The target was a YgiT-type zinc finger domain-containing protein from unclassified Candidatus Altiarchaeales.

Target sequence: MKEKEKCQFCGGILDHKKTNVDLRVNNEFIIFEDVPAKVCGQCGEKYFSAEVYTIIEERVKKKEDVKKVINVPVMCFPVSV

Starting nanobody, numbered sequentially along the chain: QVQLQESGGGLVQAGGSLRLSCAASGNDIGDQPVGWYRQAPGKEREFVAAISGDVFTAYADSVKGRFTISRDNAKNTVYLQMNSLKPEDTAVYYCASEYRRYWGQGTQVTVSS

This is the structural model for those sequences.
């Protein structure tokens, strides 16, 4: 049997999943869909490989291959709370 | 806007541990990614680890299981705990924020055999 990879924070088992990543960068909101990750089933910590993180970095800087653009409402909080 | 200051480097024997700190000033680093990179003499700067708020962590394969990245939002500081250090970990370690937009000046880590 192969040993399963363990979470560095809690020792739980890591599951291979695809997850969305929502980022705020320089007053922009960027969503990456279907990002490969290892996710701890016990504490929920997400781990990306160096390769995945490097791709995220380059795409954020270059803004290439945009799949779609969505409108995101930005709302004011009432001044009289 | 953000100014980064690394600390915690030094000389350590192989198998030892060090904890690096990356303190931010000027602005709160918030949920922006902060990464550690290292550069050994004659080599290109390479990725070590990154943390983005409570969204994710990432590690280079060469440090996985030995290094742990964490953050303390109250102190506006990111830490790199380096255990089981090897001579090949010898390098200047840099922290960077906002996807390498802002860089610290580096801290030397030297691991003797």
């Amino acid at each position: 049997m192969k040993e399963k990879e363990k979470c560095q924070f809690c020792g739980g088992i890591l599951d291979h999943k695809k997850t969305n990543v929502d980022l705020r960068v320089n007053n922009e909101f960027i969503i990456f869909e279907d990002v490969p990750a290892k996710v701890c089933g016990q504490c929920g910590e997400k781990y990306f490989s160096a390769e995945v993180y490097t791709i995220i970095e380059e795409r954020v800087k270059k803004k290439e291959d945009v799949k779609k653009v969505i409108n995101v409402p930005v709302m004011c909080f009432p001044v009289s709370v | 806007q953000v100014q980064l200051q690394e600390s915690g480097g030094g000389l350590v024997q192989a198998g030892g541990s060090l904890r690096l700190s990356c303190a931010a000033s000027g602005n709160d680093i918030g949920d922006q990614p902060v990464g550690w990179y290292r550069q050994a003499p004659g080599k290109e700067r390479e990725f070590v680890a990154a943390i983005s708020g409570d969204v994710f962590t990432a590690y280079a394969d060469s440090v996985k299981g030995r290094f742990t990245i964490s953050r303390d939002n109250a102190k506006n500081t990111v830490y790199l705990q380096m255990n089981s250090l090897k001579p090949e970990d010898t390098a200047v370690y840099y922290c960077a924020s906002e996807y390498r937009r802002y860089w610290g000046q580096g801290t030397q880590v030297t691991v003797s055999s």

All structures and outcomes described here were computed, and none was measured in the laboratory.

## Trial 1: F56L/A58K/Y99V

With the starting nanobody as the baseline, F56L/A58K/Y99V lowered predicted affinity. In CDR2, Phe56 and Ala58 had rested against the target's Phe48 and Tyr53, while Tyr99 in CDR3 had covered target Val25, Glu57 and Val60. The variant could not be placed reliably, so any harm from removing rings or putting a charge on this aromatic surface remained conjecture.

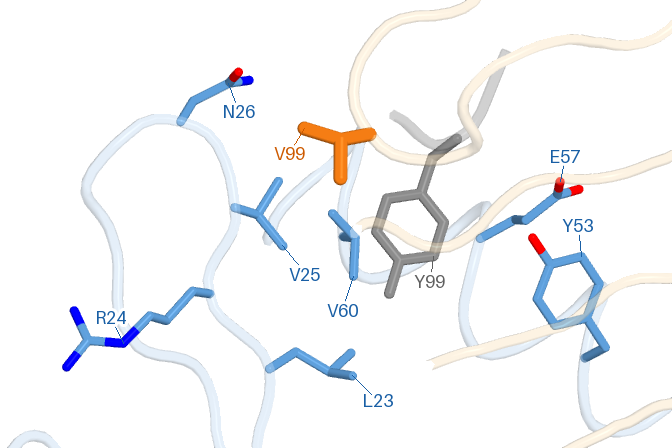
Y99V laid onto the earlier pose near target Val25, Glu57 and Val60, with the old side chain gray, the new one orange and target residues blue. In every panel, a dashed line is a polar contact in that particular model; the text follows the consensus of the predictions, so the two can differ.

## Trial 2: F56G/T57V/Y99F

Introducing F56G/T57V/Y99F greatly boosted predicted binding, and this variant became the working design. Gly56 gave up most of the former ring's packing, but neighboring Asp54 and Val55 gained contacts with target Leu23 and Val21, respectively. Val57 kept the backbone pairing with target Lys46 and Phe48 and added packing against Phe9 and Tyr47. Phe99, lacking a hydroxyl, reached target Leu23 and Tyr53. Better nonpolar contact plausibly contributed, although no edit was tested alone.

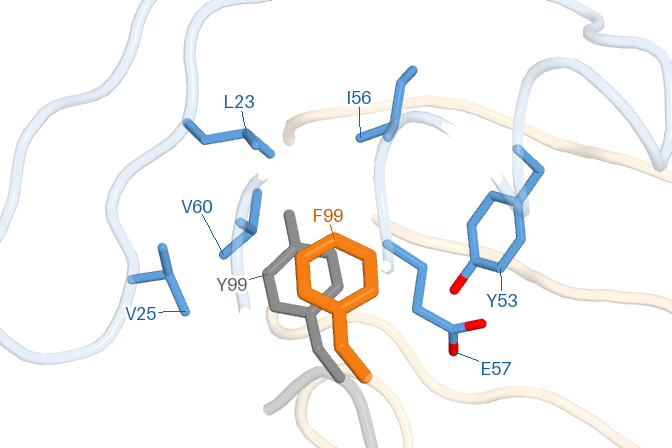
Y99F beside target Leu23, Tyr53, Glu57 and Val60.

## Trial 3: I51M/D54W/V55L/F99L

The I51M/D54W/V55L/F99L mutant was expected to bind less avidly than the working design. Position 51 remained peripheral. Trp54 lay along target residues 22–24 but lost the aspartate's hydrogen bond to the Arg24 backbone, and Leu55 lost target Phe48. Leu99 no longer reached target Leu23 or Tyr53, suggesting that it filled this site less well than a phenyl ring.

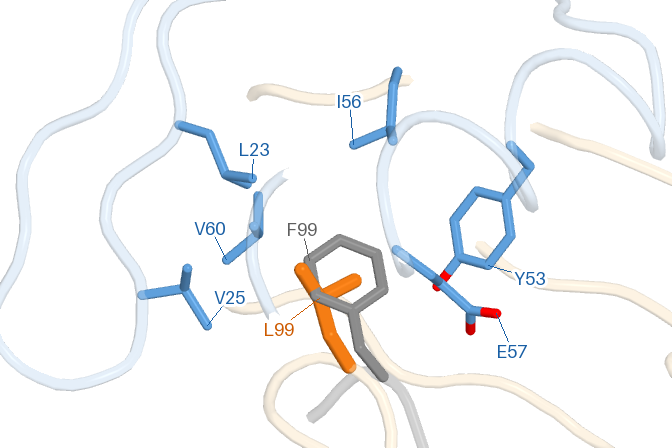
F99L near target Leu23, Val25 and Tyr53.

## Trial 4: D54E/V57I/A58S

Relative to the working design, D54E/V57I/A58S left predicted affinity about the same and was not retained. Glu54 still touched target Leu23 but lost the bond to Arg24. Ile57 preserved valine's contacts and added target Gln8, while Ser58 hydrogen-bonded to the target's Phe48 backbone. These conservative replacements appeared to be tolerated, or to offset one another.

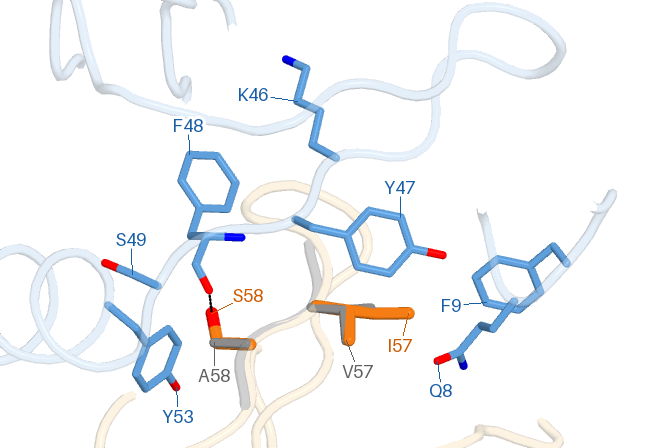
V57I and A58S beside target Gln8, Phe9, Tyr47, Phe48 and Tyr53.

## Trial 5: A50L/D54G/V55A

Swapped into the working design, A50L/D54G/V55A impaired modelled binding. Leu50 in CDR2 met target Tyr53, as alanine had. Gly54 and Ala55 merely grazed target Lys46, abandoning contacts with Val21, Leu23, Arg24, Phe48 and Tyr53. Stripping these side chains probably cost more than a new salt bridge between binder Asp31 and target Arg24 returned.

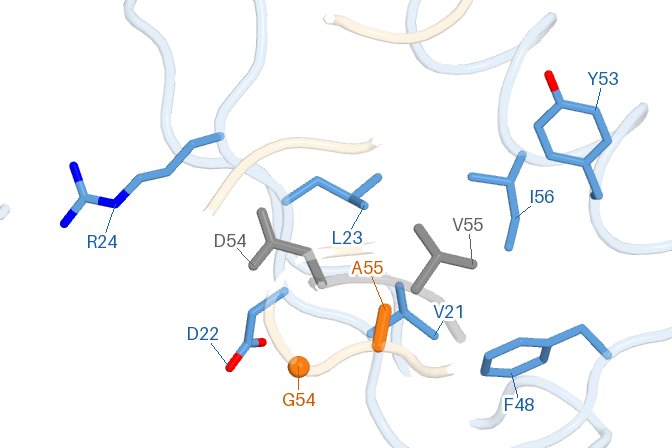
V55A and D54G near target Val21, Leu23, Arg24 and Phe48.

## Trial 6: D54M/V57W/Y59T

The D54M/V57W/Y59T mutant was predicted to bind far less avidly than the working design. Met54 made no lasting contact. Trp57 kept the backbone pairing and hydrogen-bonded to target Glu45, but lost Phe9. Thr59 lacked the tyrosine's hydrogen bond to target Gln8, and framework Ile69 also released that residue, suggesting a looser hold on the target's N-terminal loop.

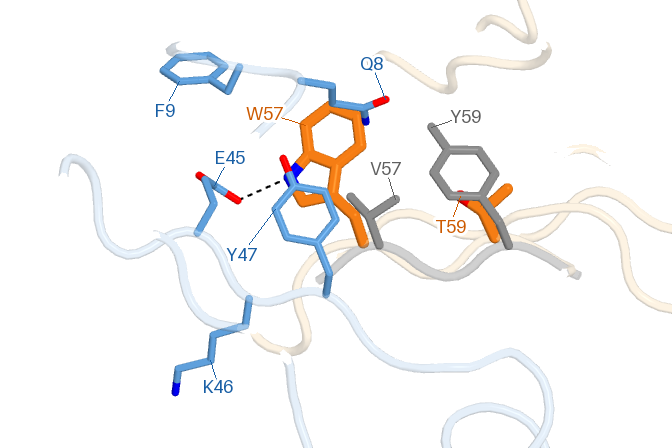
V57W and Y59T near target Gln8, Phe9, Glu45 and Tyr47.

## Trial 7: D54Y/V57A/F99R/R100H

Against the working design, D54Y/V57A/F99R/R100H sharply lowered predicted affinity, and no dependable binding mode emerged. The edits removed the side chains that had bonded to target Arg24, packed against Phe9 and Tyr47, and formed salt bridges with Glu57 and Glu58. They also put a charge into Phe99's largely hydrophobic site. Any of these changes could have contributed.

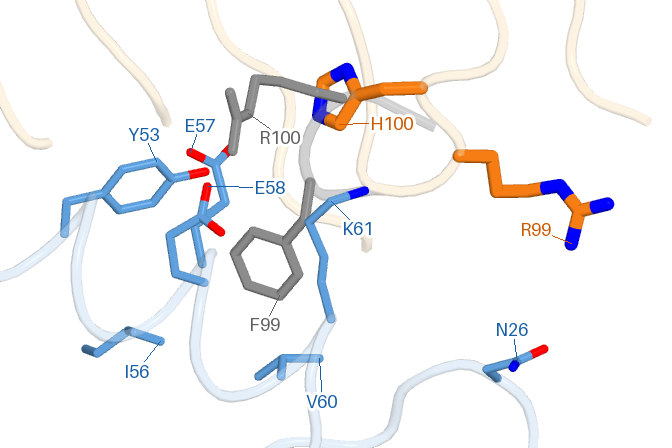
F99R and R100H laid onto the earlier pose near target Tyr53, Glu57, Glu58 and Lys61.

## Trial 8: V57Y/Y59I/R100Y

The V57Y/Y59I/R100Y edits severely impaired modelled binding relative to the working design. Like tryptophan, Tyr57 retained the backbone pairing but lost target Phe9, and Ile59 could not hydrogen-bond to Gln8. In CDR3, Tyr100 packed against target Glu57 and Lys61 and bonded to Glu58, but a neutral ring could not reproduce arginine's salt bridges to this acidic stretch of helix.

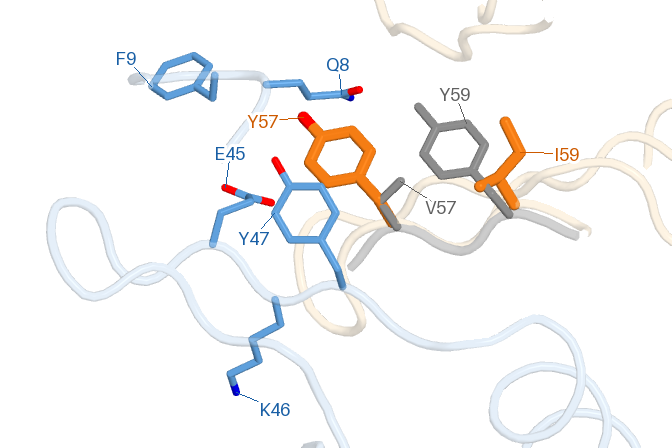
V57Y and Y59I near target Gln8, Phe9, Glu45 and Tyr47.

## Trial 9: Y59L/R100H/R101S

The Y59L/R100H/R101S mutant was expected to bind less tightly than the working design. Leu59 lost the hydrogen bond to target Gln8, and Ser101 lost that to Asn26. His100 offered target Glu57 a hydrogen bond in place of a salt bridge. The shorter, largely uncharged replacements thus seemed to weaken polar contacts around the hydrophobic center.

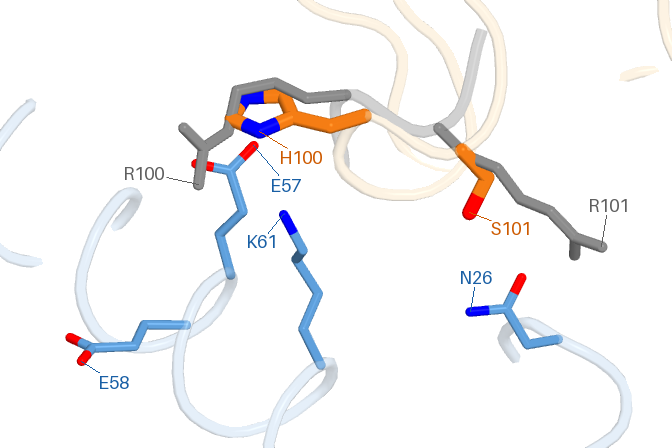
R100H and R101S near target Asn26, Glu57 and Glu58.

## Trial 10: Q32L/F99W/R101Y

With the working design as the baseline, Q32L/F99W/R101Y greatly lowered predicted affinity. Leu32 in CDR1 and Tyr101 made no stable contact, forfeiting hydrogen bonds to the target's Arg24 backbone and to Asn26. Trp99 kept phenylalanine's partners and added target Ile56, so its contacts alone did not explain the decline. Binder Asp54 also released Arg24, perhaps leaving that strand poorly secured.

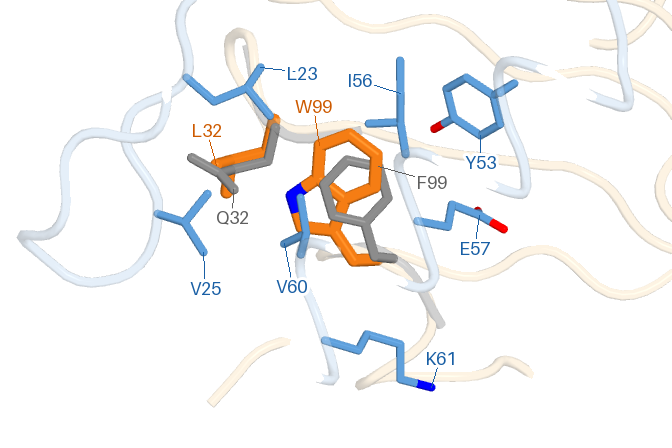
F99W and Q32L, with target Leu23, Val25, Tyr53 and Ile56.

## Trial 11: D54W/V55L/F99K

Introduced into the working design, D54W/V55L/F99K strongly impaired predicted binding and left the complex without a credible arrangement. The same D54W/V55L pair had accompanied a smaller decline in trial 3. This pointed to Lys99, a charge where phenylalanine had met target Leu23, Tyr53 and Val60, although the variants also differed at binder position 51.

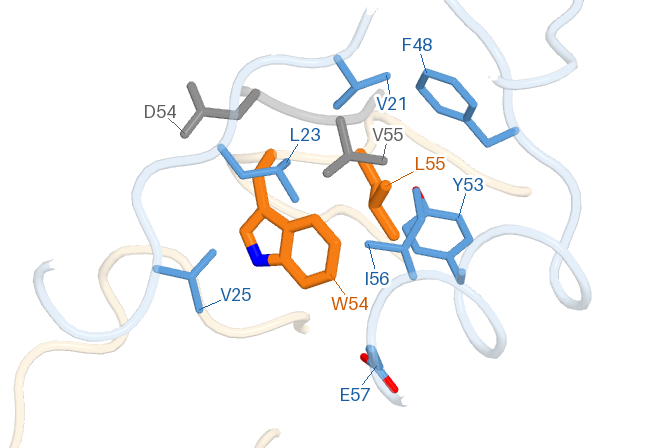
V55L and D54W near target Val21, Leu23 and Phe48.

## Trial 12: Q32E/D54Y/V57W/A58M

The Q32E/D54Y/V57W/A58M mutant was predicted to bind much more weakly than the working design, and its placement was too uncertain to assign contacts. Gln32 and Asp54 had bonded to the target's Arg24 backbone, while Val57 and Ala58 had sat against Tyr47 and Phe48. Bulkier residues may have crowded the closely paired backbones.

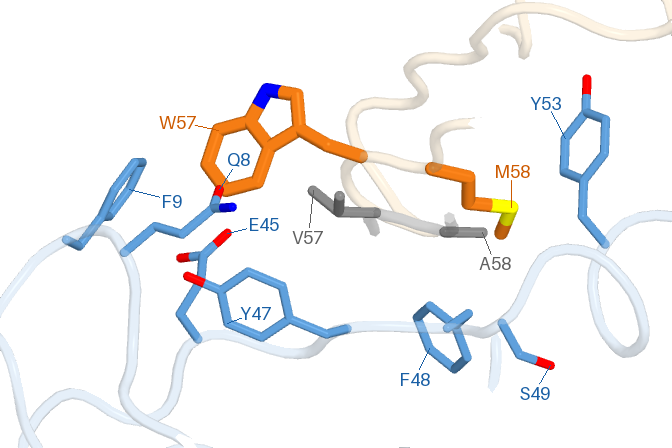
V57W and A58M near target Phe9, Tyr47, Phe48 and Tyr53.

## Trial 13: V55L/V57T/F99I

Compared with the working design, V55L/V57T/F99I greatly reduced computed affinity. Leu55 withdrew from target Val21, Phe48 and Tyr53. Thr57 kept the backbone pairing but not valine's packing against target Phe9 and Tyr47. Like leucine before it, Ile99 touched target Val25 while missing Leu23 and Tyr53. All three edits therefore gave up contact with aromatic target residues, a likely cause of the decline.

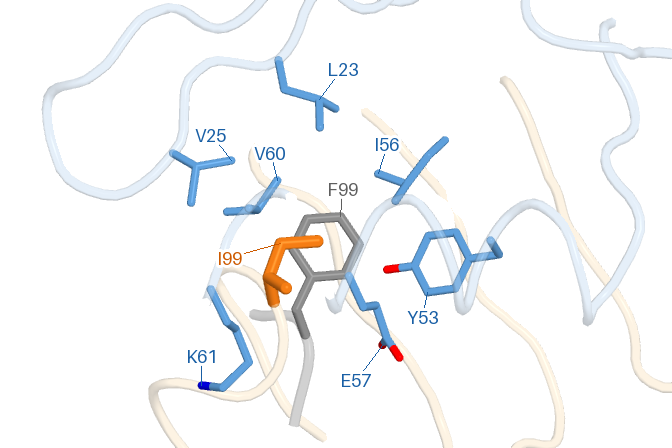
F99I near target Leu23, Val25, Tyr53 and Val60.

## Trial 14: S52L/V55N/E98D

The S52L/V55N/E98D edits boosted predicted binding and were carried forward into the working design. Ser52 in CDR2 had made no persistent contact, whereas leucine reached the hydrophobic patch of target Leu23, Phe48 and Tyr53. Asn55 left the aromatic residues and hydrogen-bonded to the target's Asp22 backbone. In CDR3, Asp98 touched target Val25 and bonded to the Asn26 backbone, which glutamate had not. Together these gains apparently outweighed losses elsewhere, including the bond from binder Gln32 to target Arg24.

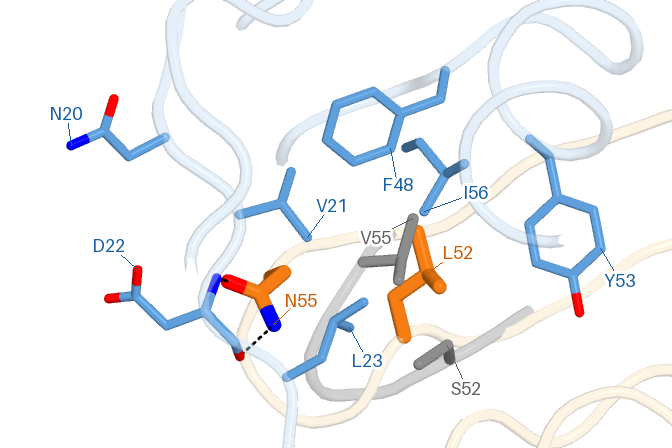
V55N and S52L beside target Val21, Asp22, Leu23, Phe48 and Tyr53.

## Trial 15: D28S/G30E/V34M

The D28S/G30E/V34M mutant was expected to bind about as well as the working design and was not adopted. None of these CDR1 positions engaged the target consistently before or after editing, which probably explained the tolerance. Binder Asp98 lost its bond to target Asn26 without evident cost.

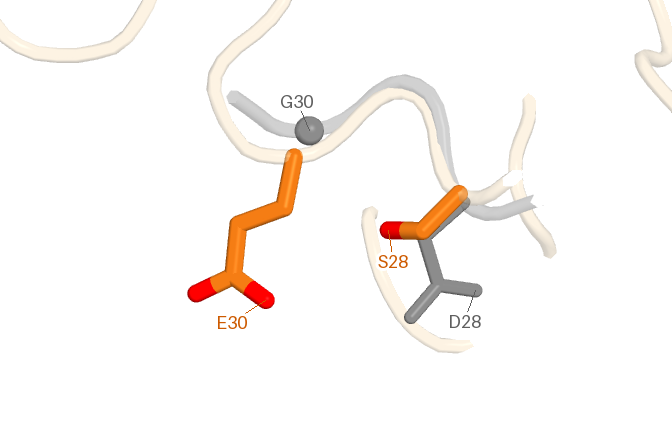
D28S and G30E, with no target residue close enough to be drawn.

## Trial 16: L52F/A58P/F99N

Relative to the working design, L52F/A58P/F99N sharply lowered predicted affinity. Phe52 kept leucine's partners and added target Val21. Pro58 preserved alanine's packing, but adjacent Val57 lost its backbone bond to target Phe48, possibly because proline constrained the strand. Small, polar Asn99 bonded to the target's Glu57 backbone but surrendered Leu23, Tyr53 and Ile56, probably a poor exchange.

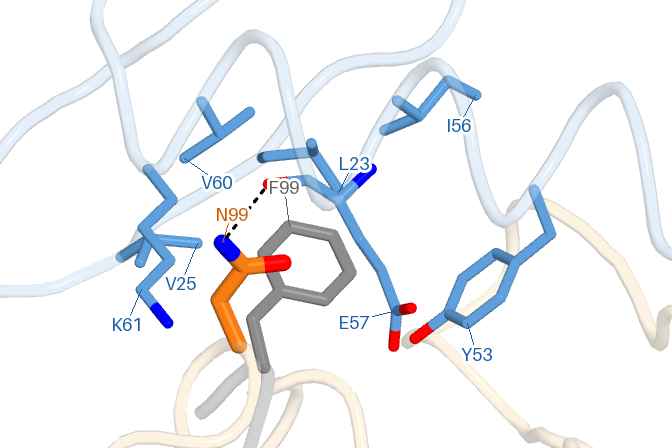
F99N near target Leu23, Tyr53, Ile56 and Glu57.

## Trial 17: L52Y/N55Y/D98L

Swapped into the working design, L52Y/N55Y/D98L severely impaired modelled binding. Tyr52 retained target Phe48 and Tyr53 but lost Leu23, and Tyr55 kept a bond to the Asp22 backbone but lost Val21. Leu98 only brushed target Val25 and Asn26. The larger rings seemed to fit this patch less well, despite offering more surface.

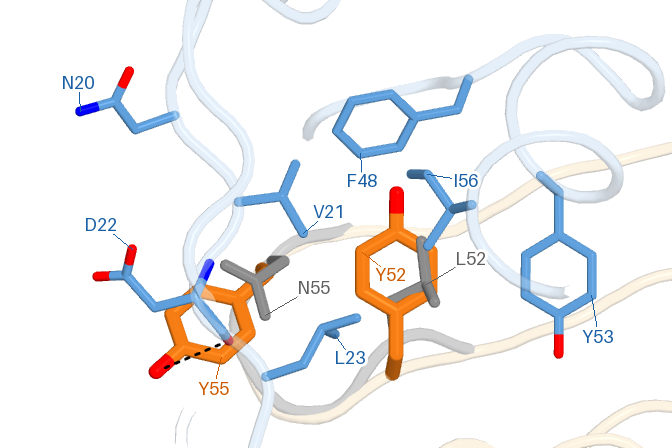
N55Y and L52Y near target Val21, Asp22, Leu23 and Phe48.

## Trial 18: P33I/A50V/R101Q

The P33I/A50V/R101Q mutant was predicted to bind much as the working design did and was set aside. Ile33 in CDR1 exchanged target Val25 for Leu23, and Val50 stayed against Tyr53, trading one nonpolar contact for another. Gln101 lost the hydrogen bond to target Asn26, suggesting that this bond was dispensable.

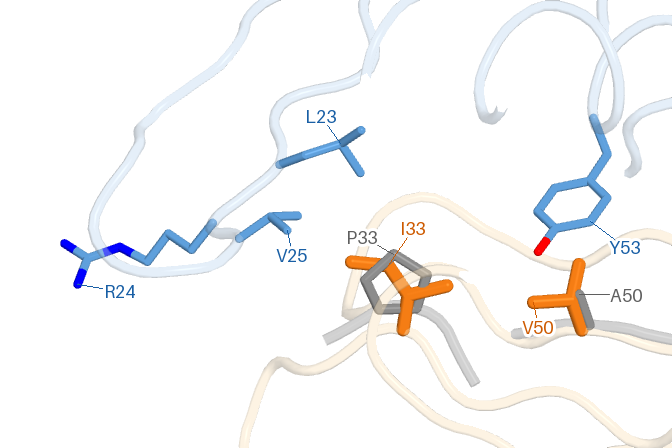
P33I and A50V near target Leu23, Val25 and Tyr53.

## Trial 19: G30E/D31L/Q32V/R101L

With the working design as the baseline, G30E/D31L/Q32V/R101L raised predicted affinity, and the edits were kept. Asp31 had touched target Arg24, whereas Leu31 covered Leu23 as well and paired its backbone with that of Arg24. Val32 packed against Arg24, which glutamine had only skimmed, and Glu30 remained marginal. Leu101 replaced a hydrogen bond to target Asn26 with packing. In CDR2, Asn55 shifted its bonding from target Asp22 to the Lys46 backbone. Closer engagement of the target strand by CDR1 was a plausible, though unisolated, source of the gain.

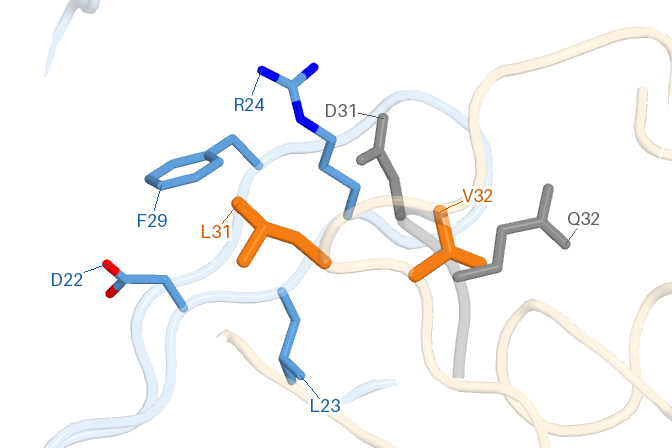
D31L and Q32V beside target Asp22, Leu23, Arg24 and Phe29.

## The resulting design and the target's preferences

The best design combined the edits of trials 2, 14 and 19. Its interface was modelled with confidence, and it was predicted to bind far better than the starting nanobody.

Final sequence: QVQLQESGGGLVQAGGSLRLSCAASGNDIELVPVGWYRQAPGKEREFVAAILGDNGVAYADSVKGRFTISRDNAKNTVYLQMNSLKPEDTAVYYCASDFRLYWGQGTQVTVSS

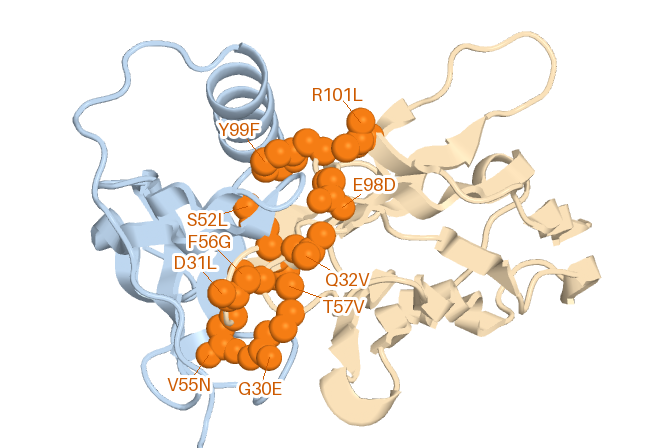
The final complex, with the target pale blue, the binder pale orange and side chains that differ from the start shown as orange spheres.

Because edits were always tested in groups, the preferences at individual positions remained inferences. The predictions favored nonpolar side chains of fitting size over the target's Val21, Leu23, Val25, Phe48 and Tyr53, chiefly the binder's Phe99 and Leu52. Every variant replacing either fared worse, and those with a positive charge at 99 could not be placed reliably.

They also favored backbone pairing with the target's strands, through Leu31 at Arg24 and through Asn55 and Val57 at Lys46 and Phe48. This CDR2 segment was best served by glycine at 56, valine or isoleucine at 57, and a small residue such as alanine or serine at 58. Around the edges, the predictions supported an acidic residue at 54, Tyr59 against target Tyr47, Asp98 near target Asn26, and Arg100 opposite target Glu57. The features to avoid were bulky aromatics at binder positions 52, 54, 55 and 57, long side chains or proline at 58, loss of the positive charge at 100, and any departure from phenylalanine at 99.